# Shaping a minibinder against the ACB domain of mouse ACBD5

A tryptophan sits beside a phenylalanine on a loop of our target, the ACB domain of mouse acyl-CoA-binding domain-containing protein 5. Nearby helices complete the site, and a 93-residue minibinder faces it with helices 3 and 4. All structures and binding changes here come from computation, not from experiment.

Target sequence: YETRFEAAVKVIQSLPKNGSFQPTNEMMLKFYSFYKQATEGPCKLSRPGFWDPIGRYKWDAWSSLGDMTKEEAMIAYVEEMKKIIETMPM

Starting binder: SEERIRRIARELRRELAGAAEEIFSGAENVYEIVDRIIERVRRRFGLSEEVVRAIRLIVRNAVRYVLENPGDVTRRLFLDAVIEDVTEKLREL

Modelled complex:
């Protein structure tokens, strides 16, 4: 599953360069959270202070995955990529 | 009250959305624009100095993030993040 995950990361990173489909930041935030969980595991950082609204938003997305294992996050990343590809406008 | 908090947040969101072009283009006077928005919201809702100070800190830091990290966040993510943080802070105060 690590190989599939690494391939999926490359696919997602390439989407903005190909031009015909541009993921929303909401989609990219979901991929960010799965990526962090897959590479670093459950969030262990303290929530940022109220003076850092964007940091809080990113932290909330990652922290919301809870006890999801690295393996589960890798699978979730790949499955989310498949959903995006299936729904791409053509 | 929850109703009052929702009205403050909605008005702040509306005002910030109206200035999104200046914020995301890095207008020279963007911090003056933001301060004027916050003052209008203060007057409309009678906000305390403590509340205004918190809102100003949240909004100005989010604007600085946008200016220092161009292309990293959309207008929608900026608004969502700021308004969620403000709403949560208002509930504490």
């Amino acid at each position: 599953y690590e190989t599939r995950f690494e391939a999926a990361v490359k696919v997602i990173q390439s989407l903005p360069k190909n031009g015909s489909f541009q993921p929303t930041n909401e989609m990219m935030l979901k991929f960010y959270s799965f990526y962090k969980q897959a590479t670093e595991g459950p969030c262990k950082l303290s929530r940022p202070g109220f003076w850092d609204p964007i940091g809080r938003y990113k932290w909330d997305a990652w922290s919301s995955l809870g006890d999801m294992t690295k393996e589960e996050a890798m699978i979730a990343y790949v499955e989310e990529m498949k959903k995006i590809i299936e729904t791409m406008p053509m | 009250s929850e109703e009052r908090i929702r009205r403050i947040a909605r008005e702040l969101r509306r005002e910030l959305a109206g200035a999104a072009e200046e914020i995301f283009s890095g207008a020279e006077n963007v911090y003056e624009i933001v301060d004027r928005i916050i003052e209008r919201v203060r007057r409309r809702f009678g906000l305390s100095e403590e509340v205004v100070r918190a809102i100003r800190l949240i909004v100005r830091n989010a604007v600085r993030y946008v200016l220092e990290n161009p292309g990293d966040v959309t207008r929608r993510l900026f608004l969502d993040a700021v308004i969620e943080d403000v709403t949560e802070k208002l509930r504490e105060l």

Each trial alters the parent, meaning the best design so far. Residues belong to the binder unless labelled as the target's.

## 1. L57M+K89Y

L57M+K89Y is predicted to weaken binding. On helix 3, L57 touches both aromatic loop residues, target F50 and W51, whereas methionine reaches only the tryptophan. On helix 4, K89 also rests against target F50, but tyrosine finds no steady partner. Either loss could matter.

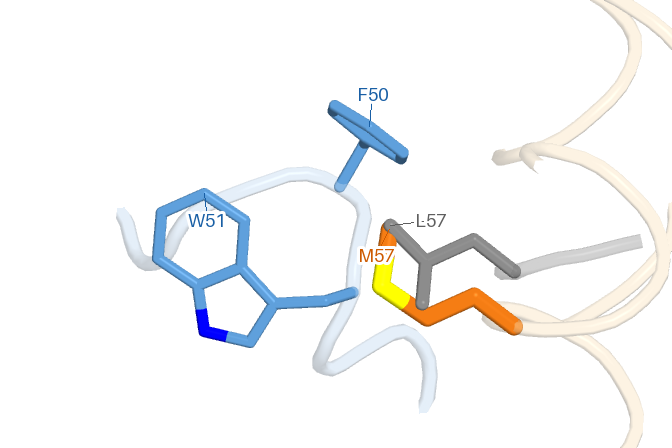
L57M beside target F50 and W51, with the old side chain gray, the new one orange and target residues blue. These views use one predicted model apiece and draw its polar contacts as dashes; the description keeps to bonds found in a majority of the models.

## 2. Y65L

With Y65L, the modelled interface deteriorates. This helix 3 tyrosine lies against target I54 and hydrogen-bonds to target K58. Leucine, shorter and lacking a hydroxyl, only grazes target D52 and I54, and contacts shift along helix 4. Both reach and polarity probably count here.

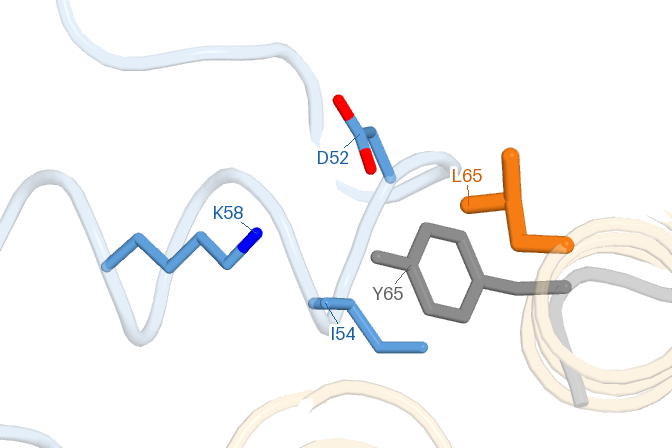
Y65L with target D52, I54 and K58.

## 3. A81F+E84M

A81F+E84M is expected to reduce affinity sharply. On helix 4, A81 fits against target I54 and Y57, while E84 touches target Y57 near the like-charged target D60. The variant cannot be placed reliably on the target. A phenyl ring may not fit where a methyl group sat, although the two changes are not separated.

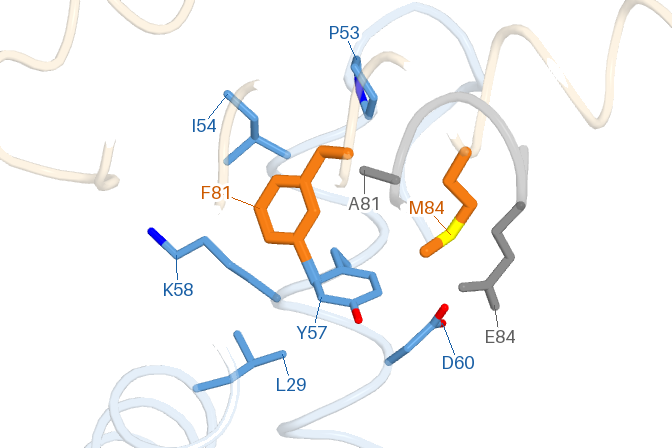
A81F+E84M among target P53, I54, Y57 and D60.

## 4. V73S

V73S is predicted to strengthen binding and is carried forward. Valine, at the start of helix 4, contacts target I54; serine merely brushes target M28. Its neighbours rearrange: T74 leaves target N25 to lie against and hydrogen-bond with target K58, and R76 trades a salt bridge with target E26 for a hydrogen bond to the backbone of target P23. D80 also escapes the like charge of target E26. The benefit seems to come from letting the helix settle differently.

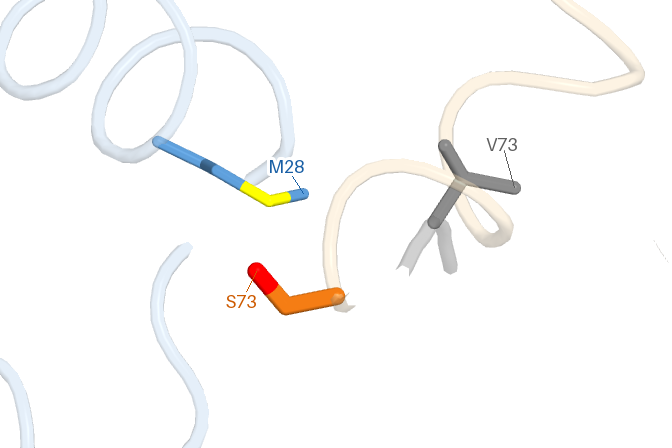
V73S near target M28, with the old binder laid onto the new pose.

## 5. K89N

K89N gives a poorer predicted binder. Lysine lies against target F50, which asparagine scarcely reaches, and R76 loses a hydrogen bond to target N25. Lysine's hydrocarbon stem plausibly suits the ring better than a short amide does.

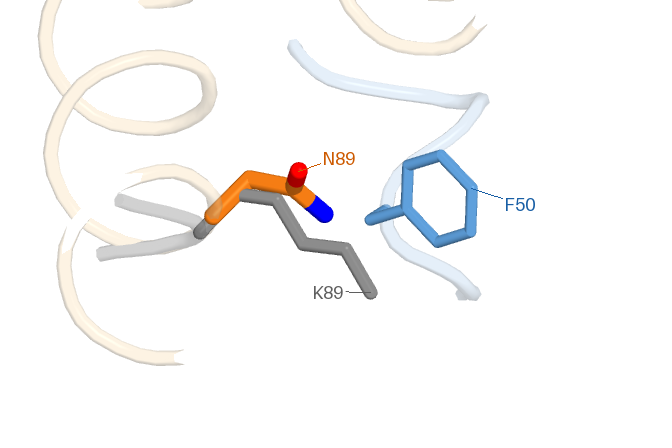
K89N next to target F50.

## 6. A81E

The A81E variant is expected to be a much weaker binder. The parent's alanine nestles among target P53, I54 and Y57, and no dependable binding mode emerges with glutamate. This snug, largely nonpolar spot probably accommodates neither its bulk nor its charge.

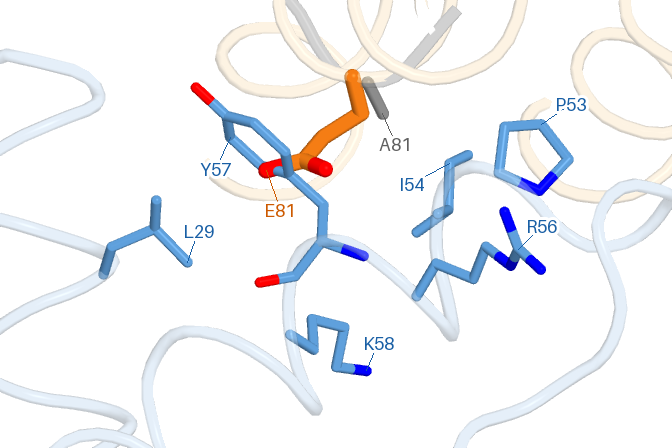
A81E near target P53, I54 and Y57, with the variant laid onto the parent's pose.

## 7. L77F+K89H

L77F+K89H is expected to enhance affinity, and both changes join V73S in the parent. On helix 4, phenylalanine keeps leucine's contacts with target N25, M28 and Y57 and adds target L29. Histidine preserves the contact with target F50. Fuller coverage of the hydrophobic patch may outweigh E84 moving nearer target D60, but this trial alone cannot divide the credit.

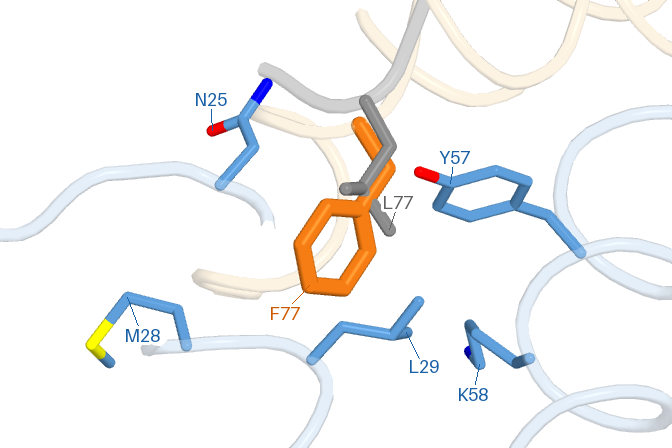
L77F with target N25, M28, L29 and Y57.

## 8. F77S+D85W

The modelled interface deteriorates severely with F77S+D85W, and the binder's placement becomes uncertain. Serine removes the ring that spanned target M28, L29 and Y57. Tryptophan replaces an aspartate that touched target F50 and P53 and formed a salt bridge with target R56. Lost packing, lost charge pairing and crowding are all possible causes.

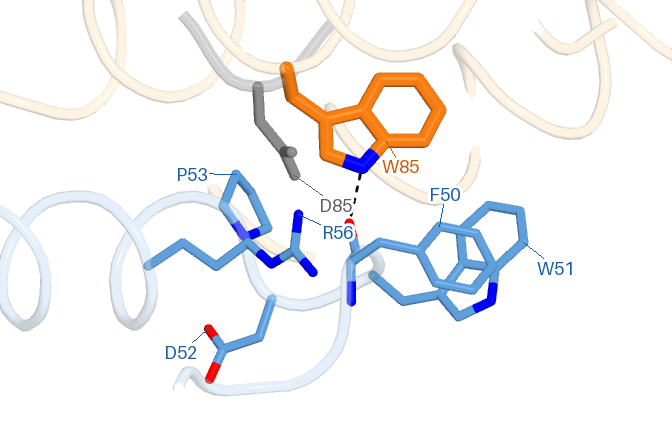
D85W beside target F50, P53 and R56.

## 9. R76E+F77E

R76E+F77E is a far poorer predicted binder. R76 hydrogen-bonds to target P23 and N25 and touches target M28; glutamate simply rests against target N25. E77 loses target M28 and L29, which are unsuitable partners for a carboxylate. T74 also lets go of target Y32 and K58, and new polar contacts nearby apparently fail to compensate.

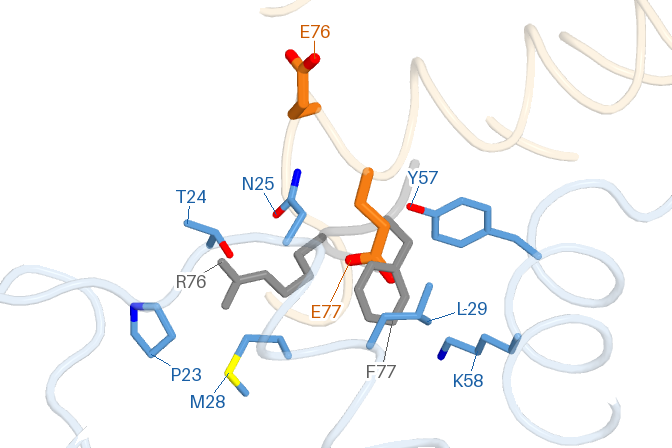
R76E+F77E with target P23, N25, M28, L29 and Y57.

## 10. Y65H+F77M

Y65H+F77M is expected to reduce affinity. Histidine stays against target I54 but lacks tyrosine's hydrogen bond to target K58. Methionine lies along target Y57 and K58, leaving target N25, M28 and L29, while T74 loses target Y32 and K58. Both changes could contribute.

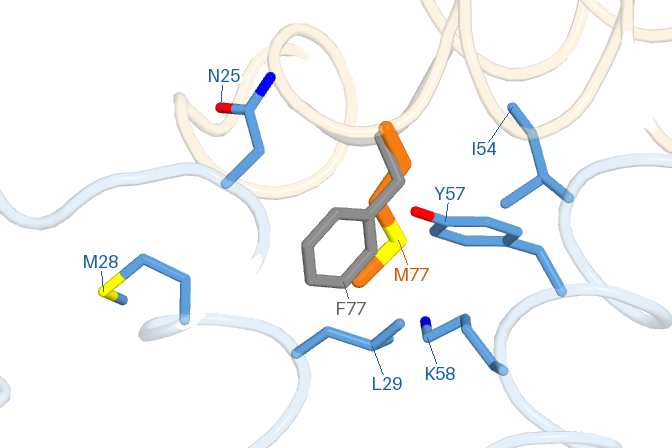
F77M amid target M28, L29, I54, Y57 and K58.

## 11. F77D

F77D is predicted to weaken binding greatly, and yields no trustworthy bound arrangement. Aspartate is probably too short to span target M28, L29 and Y57 as the ring does, and removing water from its charge would be costly.

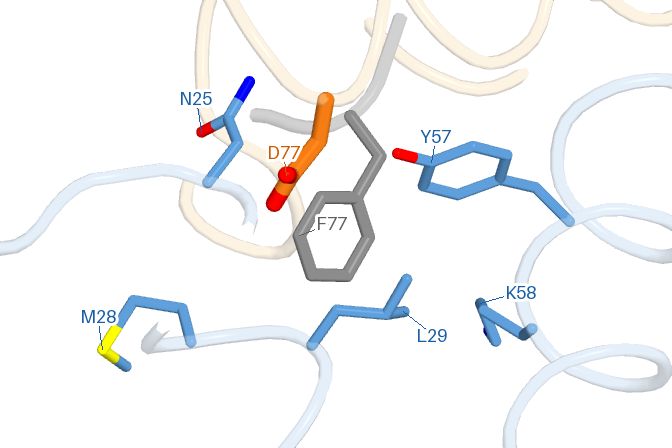
F77D near target M28, L29 and Y57, with the variant laid onto the parent's pose.

## 12. F77M

F77M alone is expected to make a much weaker binder. Methionine touches the same target residues as phenylalanine, though R76 loses target M28 and D80 its hydrogen bond to target N25. A flexible chain may support this region less well than a rigid ring. The contacts do not explain why the penalty is larger than when Y65H accompanies it.

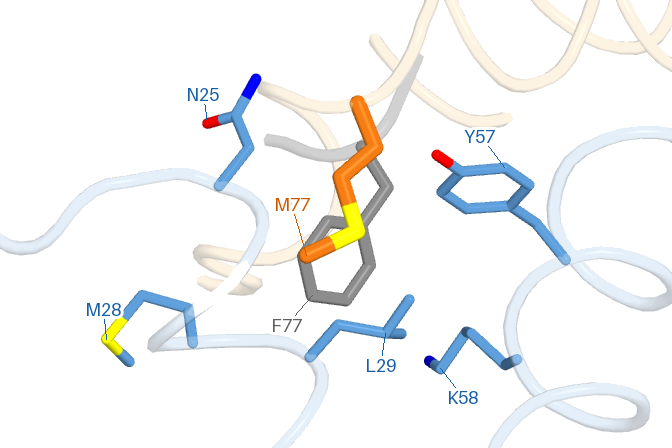
F77M with target N25, M28, L29 and Y57.

## 13. F78W+D80N

With F78W+D80N, both on helix 4, the modelled interface deteriorates markedly. Tryptophan presses on target I54, which F78 only skims, and the hydrogen bond from position 80 moves from target N25 to target Y57. Helix 3 gains some contacts, but L57 loses target W51, and I58 loses target F50 and P53. A local gain may thus disturb the neighbouring helix's fit.

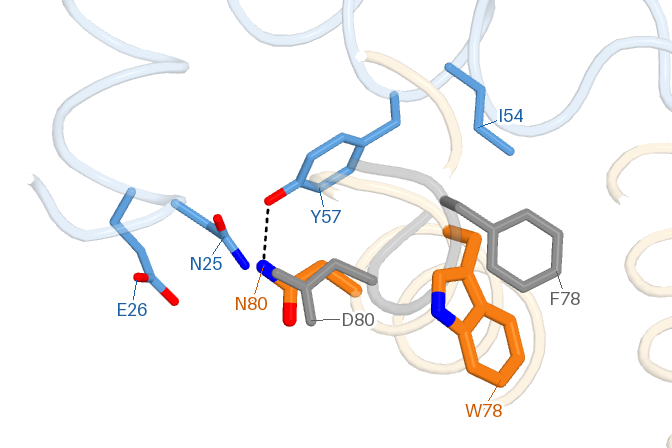
F78W+D80N with target N25, E26, I54 and Y57.

## 14. I58Y

I58Y is expected to reduce affinity substantially. Isoleucine on helix 3 meets target F50 and P53; tyrosine keeps only the former. The hydrogen bond from N61 slips from the backbone of target W51 to that of target F50, L57 loses target W51, and Y65 no longer bonds to target K58. The larger side chain seems to push the helix out of register.

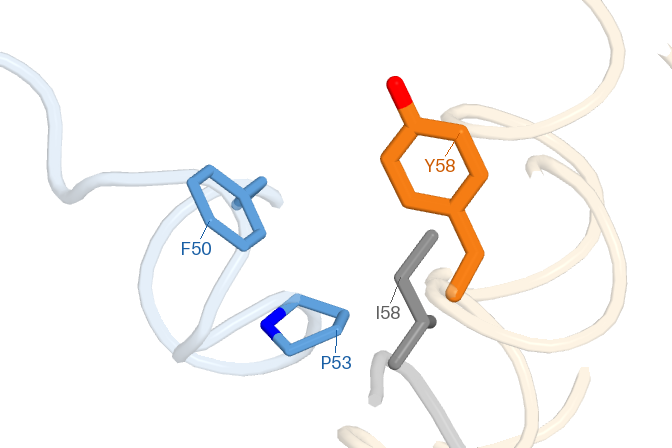
I58Y beside target F50 and P53.

## 15. A81H

A81H produces a far poorer predicted binder, with no reliable position on the target. Histidine, like glutamate and phenylalanine, is much larger than alanine. This suggests that space against target P53, I54 and Y57 is the common constraint.

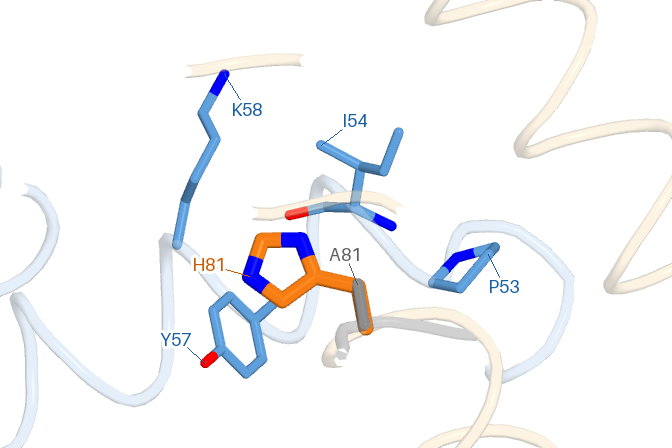
A81H near target P53, I54 and Y57, with the variant laid onto the parent's pose.

## 16. F77L

Restoring leucine with F77L is predicted to weaken binding. Contacts with target N25, M28 and Y57 remain, and D72 gains a salt bridge with target K58, but target L29 is lost. Because H89 stays, this comparison isolates the advantage of phenylalanine, probably its broader reach.

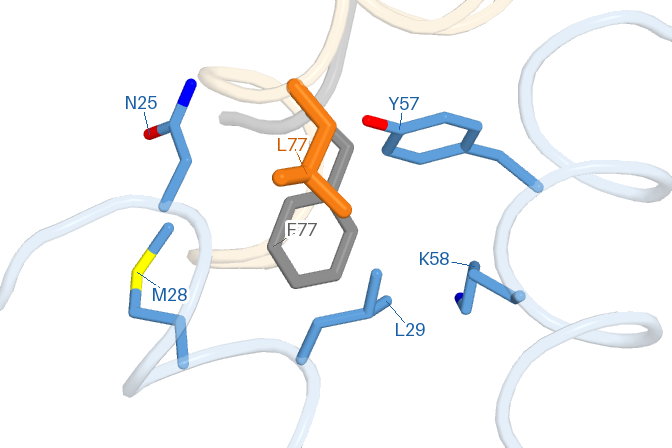
F77L with target N25, M28, L29 and Y57.

## The resulting design

The best design is V73S+L77F+K89H, from trial 7. It is expected to be a much stronger binder than the start, and its interface is modelled with confidence.

Final sequence: SEERIRRIARELRRELAGAAEEIFSGAENVYEIVDRIIERVRRRFGLSEEVVRAIRLIVRNAVRYVLENPGDSTRRFFLDAVIEDVTEHLREL

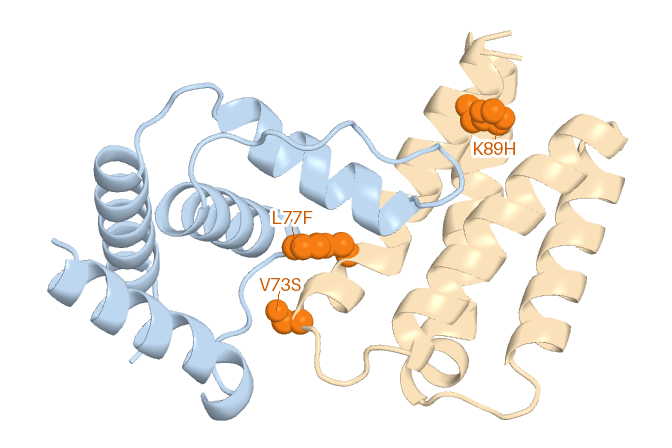
The final complex, with the target pale blue, the binder pale orange and the side chains changed by V73S+L77F+K89H as orange spheres.

## What this target wants

The predictions favor an aromatic ring at binder position 77, spanning target N25, M28, L29 and Y57, and a tiny side chain at 81 against target P53, I54 and Y57. Around the target's aromatic loop, they favor branched hydrophobic residues at 57 and 58, with histidine or lysine at 89 reaching target F50.

Polar contacts surround this modelled core. N61 bonds to the backbone of target W51, Y65 and T74 to target K58, R76 to target P23 and N25, and D80 to target N25. D85 and E88 pair with target R56, and E88 also with target R47. Serine is preferred to valine at 73, apparently for its effect on its neighbours.

The predictions argue against bulk at 81, tyrosine at 58, leucine at 65, and acidic or flexible replacements at 77. They also disfavor gaining a local contact at the expense of helix 3's fit against the target loop.